Target: tail protein

Target sequence: MATYFEDLTKAFDTALVTFGTDNDIKVALENIDAPTSTDTPYLASYMLLSDTEQADLFWTEQRAGVYQVDINVGSALGSAPINRLADKLNVTFAAGNCFSRNEICAEVQSVSLGPLIVENGWAKRPLSINFIAFTARIR

Starting minibinder sequence: SPAQLYRNIRNIINLHKRLGYLSEEQANELLELAAAREDVMEGKIAPGAEAERIMKRFKDKVEELSSEVMKKMEEHEKKRQ

The two are predicted to dock like this:
């Protein structure tokens, strides 16, 4: 599959961009064009992948991964805005939800909220969305 | 976990249906057999001949459809080349 990583990433990125539009928050996919002013809260995305495994059914390949969403706000605002956004993201990316693109189907397994990190005027909490992706591919 | 395996099976069947490698009828039959398989795994059907028949029916149907699914997947990959 010539577009596997692009399709898998876009399956999640589309949902995050829609979330950003619906909640009036800036989304910096792969941290590209992230705001420099702490007055502008934003979400940054990252994709972390494991090795591919062969599933037992119909030559399906499966792959575990983490779609990480870092929730960034100015540190003076405290953790409440972060936690409120995390609660909303937990609905959008709830365990059991599926995200599909082309020959890929990914199902969210779990969502975990990481520790508060305060650095350079920013307060950040990483939200880890653990998933399993399936693709119907022989080659 | 057993519950995760059942979800994986359903996701794989639906994926192959969406891509055209399984007909709607074939996918629906497999989903029914997968649900019966899950009833055995959850203990809703006592161990014995009935449970063994249900587990075998799912496995046998997967094996029966495998050649056709592989052929369709190979044809799809050729069109992409």
């Amino acid at each position: 599959m010539a577009t596997y990583f692009e399709d898998l990433t876009k399956a999640f990125d589309t949902a995050l961009v829609t979330f950003g539009t619906d909640n009036d928050i800036k989304v910096a996919l792969e941290n590209i064009d992230a705001p420099t002013s702490t007055d502008t809260p934003y979400l940054a995305s990252y994709m972390l992948l494991s090795d591919t495994e062969q599933a037992d059914l119909f030559w399906t390949e499966q792959r575990a991964g983490v779609y990480q969403v870092d929730i960034n706000v100015g540190s003076a605002l405290g953790s409440a805005p972060i936690n409120r956004l995390a609660d909303k993201l937990n609905v959008t990316f709830a365990a059991g939800n599926c995200f599909s693109r082309n020959e890929i189907c990914a199902e969210v397994q779990s969502v975990s909220l990481g520790p508060l990190i305060v650095e350079n005027g920013w307060a950040k909490r990483p939200l880890s969305i653990n998933f399993i992706a399936f693709t119907a591919r022989i080659r | 976990s057993p519950a995760q395996l059942y979800r994986n099976i359903r996701n794989i069947i639906n994926l192959h249906k969406r891509l055209g490698y399984l007909s709607e009828e074939q996918a629906n039959e497999l989903l029914e057999l997968a649900a019966a398989r899950e009833d055995v795994m959850e203990g809703k059907i006592a161990p014995g001949a009935e449970a063994e028949r249900i587990m075998k029916r799912f496995k046998d149907k997967v094996e029966e459809l495998s050649s056709e699914v592989m052929k369709k997947m190979e044809e799809h990959e050729k069109k992409r080349q």

All structures and all effects on binding were predicted computationally, and none was measured.

## Variant 1: N11→R and V69→F

With N11→R and V69→F, predicted affinity fell below that of the starting design. In binder helix 1, R11 exchanged the asparagine's hydrogen bond to target E107 for a salt bridge, stayed against F134, and reached C98 and the G96 backbone. In helix 3, F69 only grazed target F58, where valine had packed. Binder H16 also lost its hydrogen bond to the F58 backbone. Neither substitution could be blamed individually, and the starting design remained the current lead.

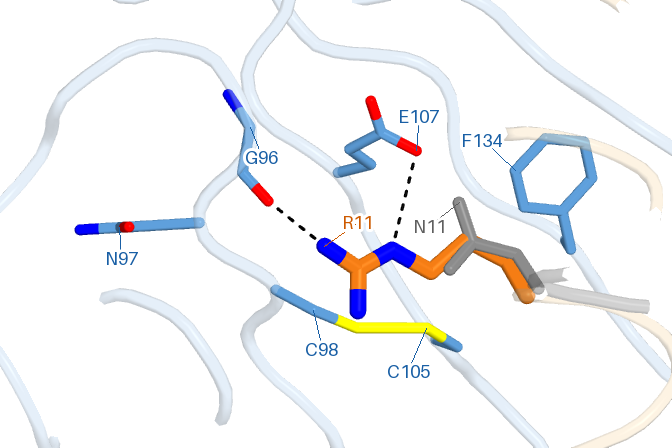
Binder N11→R near target G96, C98, E107 and F134, with the old side chain gray, the new one orange and target residues blue. Throughout, dashed lines are the polar contacts of just the one model drawn; the description keeps to bonds found in a majority of the models.

## Variant 2: I12→L

The I12→L substitution sharply lowered predicted affinity. In helix 1, I12 had rested against target L57, T60 and F134, a largely hydrophobic patch. The variant could not be placed reliably on the target, so its contacts offered no explanation, although the patch may favor the β-branched shape of isoleucine.

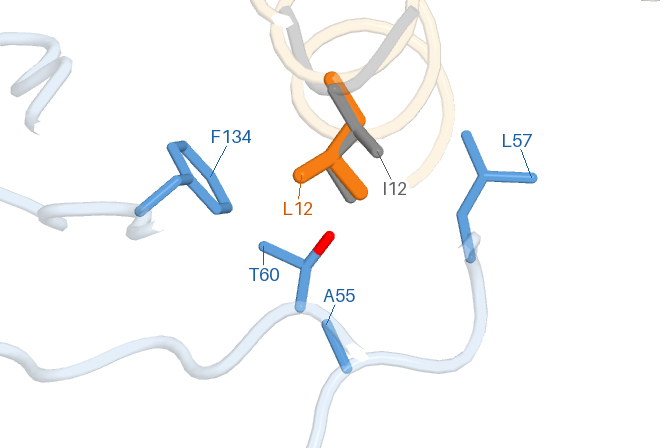
Binder I12→L with target A55, L57, T60 and F134.

## Variant 3: M73→W

The M73→W variant was predicted to bind about as well as the current lead. In helix 3, methionine had contacted target W59, A136, R137 and I138. Tryptophan retained R137 and I138 and hydrogen-bonded to the A136 backbone, while binder H16 lost its bond to target F58. Gains and losses may have cancelled, and methionine was kept.

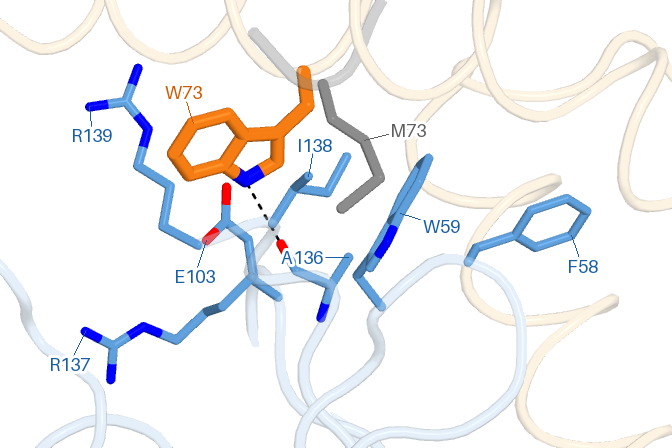
Binder M73→W among target W59, A136, R137 and I138.

## Variant 4: R80→N

With R80→N, computed affinity stayed about where it was. Near the end of helix 3, R80 had formed a salt bridge with target E103, which the shorter, neutral asparagine scarcely reached. The ion pair therefore appeared to contribute little. The substitution was not retained.

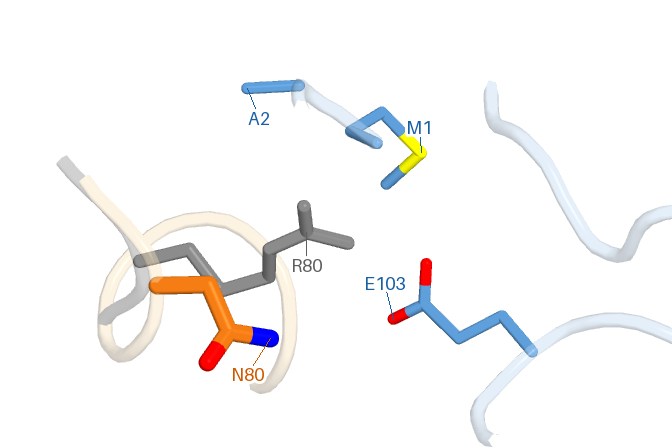
Binder R80→N near target M1, A2 and E103.

## Variant 5: H16→F

The effect of H16→F was to lower predicted affinity. In helix 1, histidine had packed against target F58 and A136 and hydrogen-bonded to the F58 backbone. Phenylalanine preserved the packing and extended it to T60, but had no polar group for the bond, a plausible source of the loss. Binder L65 also lost contact with target F58.

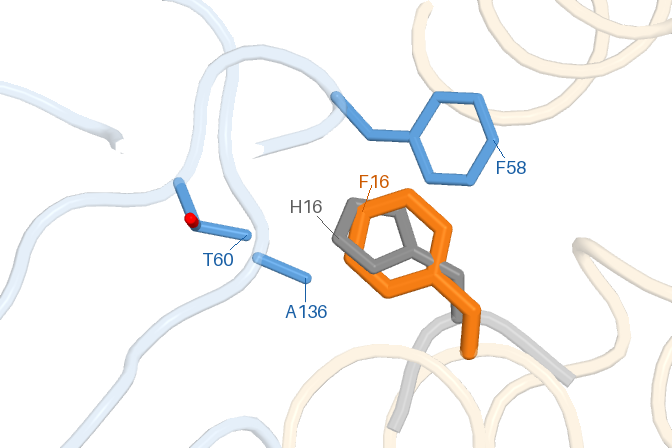
Binder H16→F with target F58, T60 and A136.

## Variant 6: E38→A and M70→K

The variant carrying E38→A and M70→K was predicted to bind the target better. Position 38, in helix 2, had no stable target contact before or after. In helix 3, M70 had lain against target W59 and I138, whereas K70 kept only W59. These contacts did not explain the gain, and neither substitution was tested alone. Both were carried forward in the current lead.

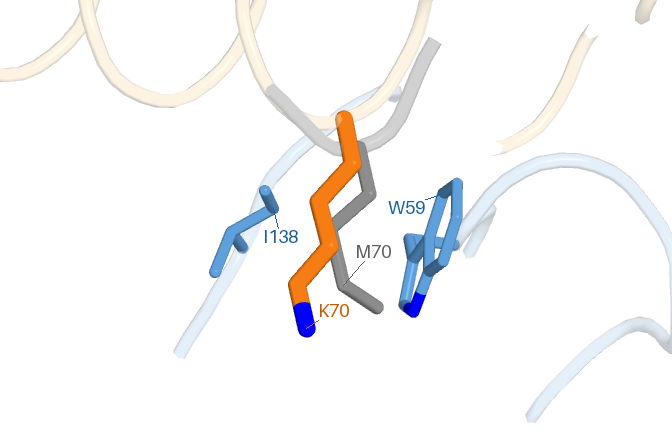
Binder M70→K beside target W59 and I138.

## Variant 7: N11→G

With N11→G, modelled affinity fell relative to the current lead. Removing the side chain eliminated the hydrogen bond to target E107 and most of the contact with F134, and glycine may also have destabilized helix 1. A new salt bridge from binder R10 to target E107 evidently did not compensate.

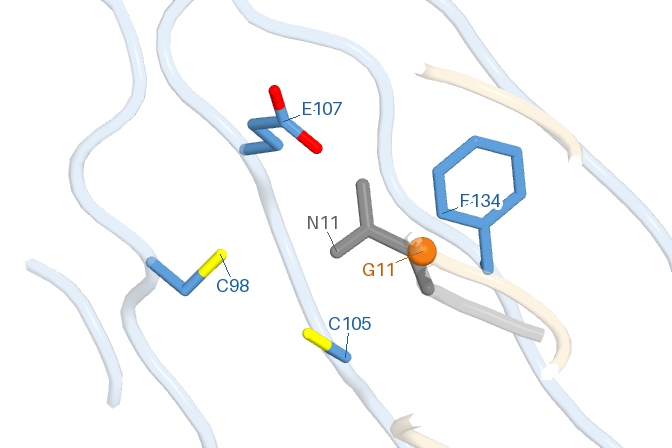
Binder N11→G near target C98, C105, E107 and F134.

## Variant 8: I13→M

Introducing I13→M greatly reduced predicted affinity. In helix 1, isoleucine had only brushed target L57, whereas methionine packed against F58. Some contacts formed elsewhere, but binder H16 and V69 stopped packing against target F58, and binder V62 lost target L57. The longer side chain may have disturbed the fit around this target loop.

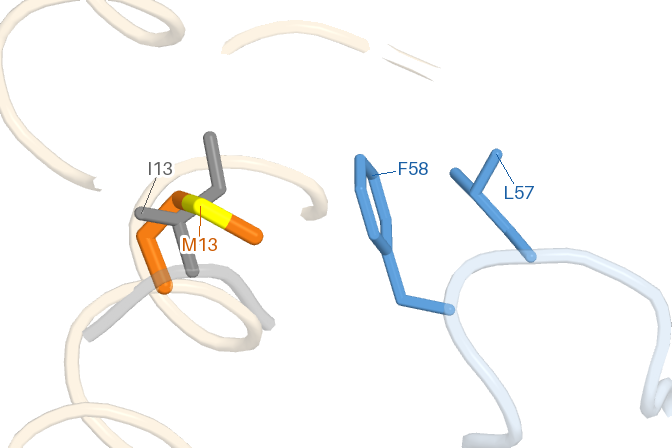
Binder I13→M beside target L57 and F58.

## Variant 9: H16→I

The H16→I variant was predicted to bind far more weakly. Isoleucine still contacted target F58 but lost both the hydrogen bond to its backbone and the packing against A136. The large penalty suggested that a branched aliphatic group was a poor replacement for a flat, polar ring.

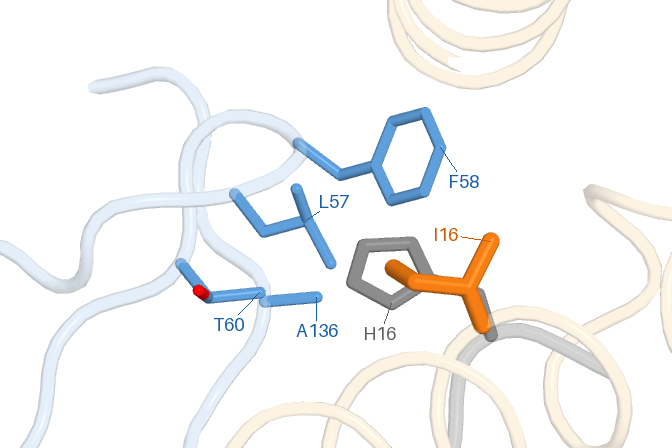
Binder H16→I with target L57, F58, T60 and A136.

## Variant 10: H16→N

With H16→N, predicted affinity dropped steeply. Asparagine can sometimes reproduce the hydrogen bonds of histidine, but here it only packed against target F58, without the backbone bond or the A136 contact. Polarity alone thus seemed insufficient without the reach of a ring.

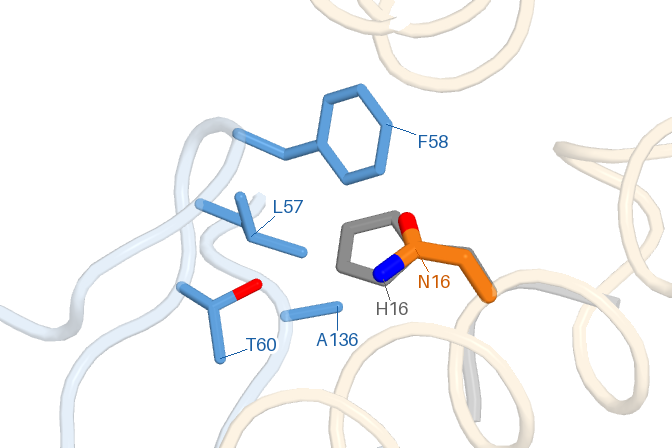
Binder H16→N with target L57, F58, T60 and A136.

## Variant 11: L15→V and H16→Y

Together, L15→V and H16→Y lowered computed affinity by a wide margin. In helix 1, L15 had spanned target strand residues C105, F134, T135 and A136, of which the shorter valine retained only C105. Y16 kept the packing against target F58 and A136, and hydrogen-bonded to T60 and the W59 backbone instead of the F58 backbone. This variant alone could not separate the two effects, and the pair was not retained.

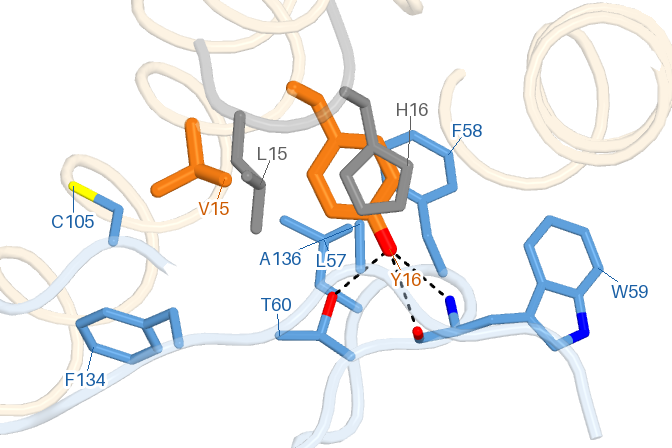
Binder L15→V and H16→Y with target F58, W59, T60, C105, F134 and A136.

## Variant 12: I9→F and H76→E

The variant combining I9→F and H76→E was predicted to bind less well. In helix 1, F9 settled against target L57, which isoleucine had hardly reached. In helix 3, E76 lost the histidine's hydrogen bond to target E103 and made no lasting contact. Repulsion between the two glutamates was possible, but either substitution could have caused the decline.

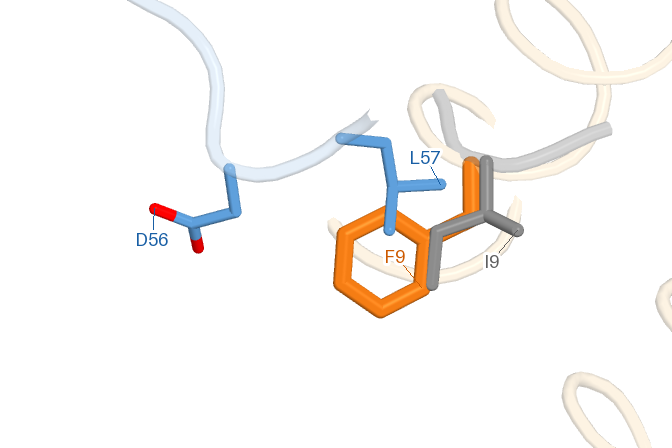
Binder I9→F near target D56 and L57.

## Variant 13: H16→T and L19→R

With H16→T and L19→R, modelled affinity fell sharply. Threonine stayed against target F58 but lost the backbone hydrogen bond and the A136 contact. R19, also in helix 1, added a salt bridge to the existing contact with target E103 and reached A136, while binder L15 and M73 both lost A136. The damage resembled that from other small residues at position 16, although a contribution from R19 could not be excluded.

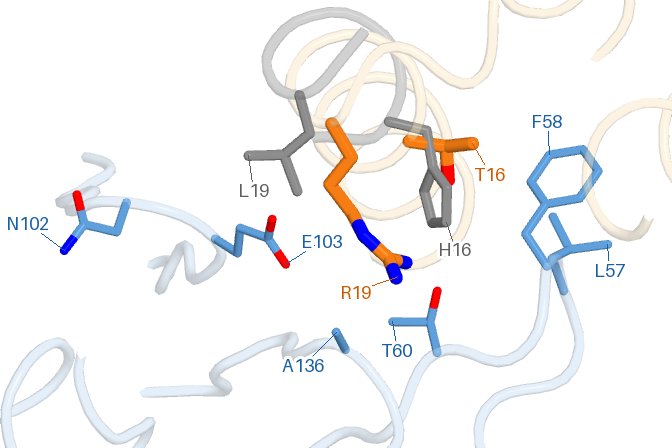
Binder H16→T and L19→R with target F58, T60, E103 and A136.

## Variant 14: N8→R and S66→E

The combination of N8→R and S66→E strongly reduced predicted affinity. In helix 1, R8 lay against target F134, as asparagine had. In helix 3, E66 packed against target F58 and W59, which serine had only skimmed. Binder R80 lost its salt bridge to target E103, but that bridge had seemed dispensable in variant 4, so the contacts left the large drop unexplained.

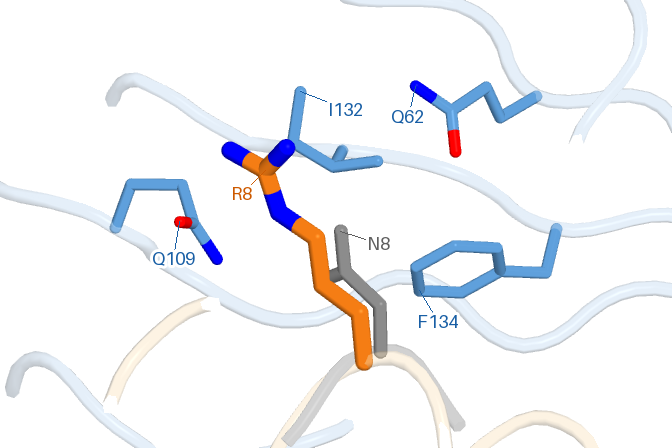
Binder N8→R near target Q62, Q109, I132 and F134.

## Variant 15: R80→K

The R80→K variant was expected to bind about as well as the current lead. Lysine preserved the salt bridge to target E103 and avoided the close approach of arginine to the likewise positive target R137. This end of helix 3 again appeared tolerant, and arginine was kept.

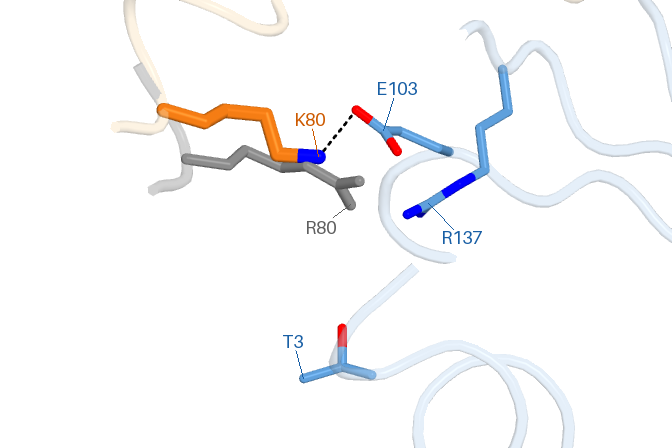
Binder R80→K near target T3, E103 and R137.

## Variant 16: N8→L

With N8→L, predicted affinity fell a long way. Leucine contacted target F134 as asparagine had, but binder Q4, one helical turn away, lost its hydrogen bond to target Q109. A compact polar residue at position 8 may help seat this end of helix 1, a reading also consistent with variant 14.

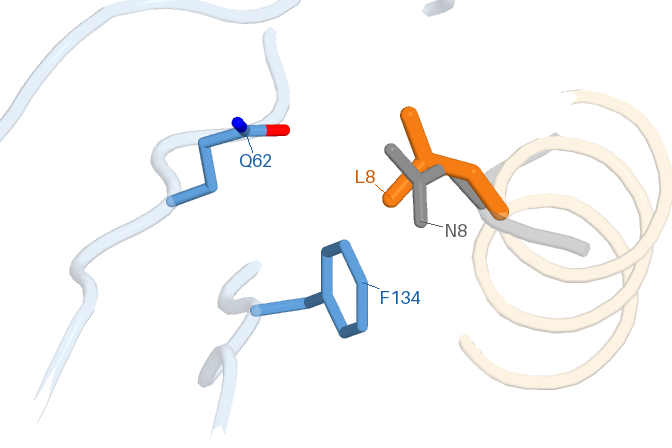
Binder N8→L beside target Q62 and F134.

## Variant 17: H16→Y

On its own, H16→Y raised predicted affinity, and it was incorporated into the current lead. Tyrosine maintained the packing against target F58 and A136 and replaced the bond to the F58 backbone with hydrogen bonds to T60 and the W59 backbone. Binder L22 gained contact with target F58, while binder L15 lost target A136. Comparison with phenylalanine pointed to the hydroxyl as the useful feature. The result also implicated L15→V, at least alongside tyrosine, in the decline of variant 11.

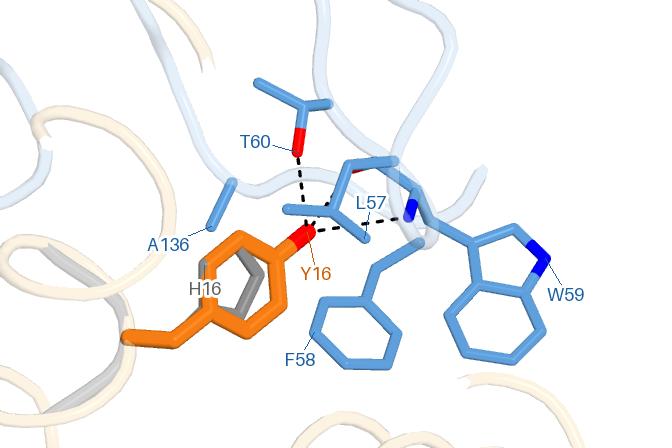
Binder H16→Y with target F58, W59, T60 and A136.

## Variant 18: L5→H

The L5→H variant was predicted to bind about as well as the current lead. Early in helix 1, leucine had made no consistent target contact, and histidine only grazed target D56, as might be expected of a peripheral position. Binder R7 stopped packing against target E107 at no evident cost. Leucine was kept.

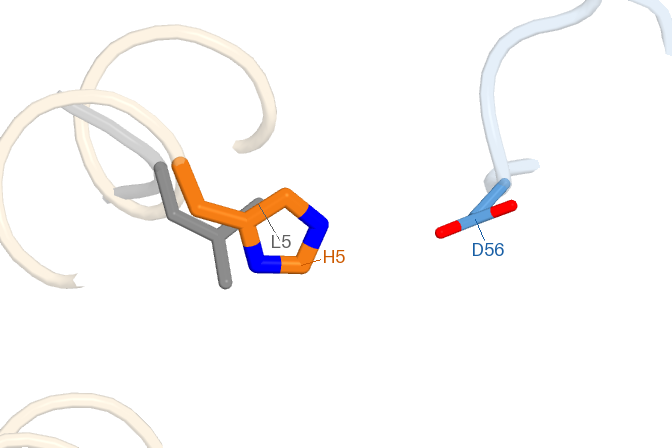
Binder L5→H near target D56.

## Final design and target preferences

The best design was variant 17, which carried H16→Y, E38→A and M70→K. It was predicted to bind far better than the starting design, and its interface was modelled with confidence.

Final sequence: SPAQLYRNIRNIINLYKRLGYLSEEQANELLELAAARADVMEGKIAPGAEAERIMKRFKDKVEELSSEVKKKMEEHEKKRQ

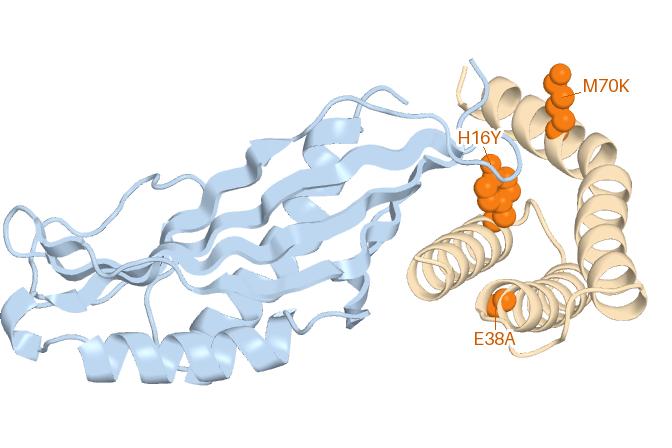
The final complex, with the target pale blue, the binder pale orange and the side chains that differ from the start as orange spheres.

The predictions favored a binder that laid helix 1 across target F134 and the L57–T60 segment. Binder position 16 did best with a ring able to hydrogen-bond, tyrosine ahead of histidine, while phenylalanine was worse and smaller residues were much worse. Isoleucine was preferred at 12 and 13, and apparently leucine at 15, for hydrophobic packing. Asparagine was favored at 8 and 11, both against target F134, with the latter also bonding to target E107.

Helix 3 completed the interface, with binder V62, V69, K70 and M73 covering target L57, F58 and W59. Binder Q4, R18 and H76 supplied hydrogen bonds to target Q109, the N102 and I104 backbone, and E103, respectively, although none was varied alone. Binder A38 and K70 were supported only as a pair, and positions 5, 73 and 80 tolerated the replacements tried.

The predictions disfavored reshaping the hydrophobic residues at 12, 13 and 15, even conservatively, placing larger residues at 8, or removing the side chain at 11. Added salt bridges did not rescue variants that had lost contacts around target F58, F134 or A136.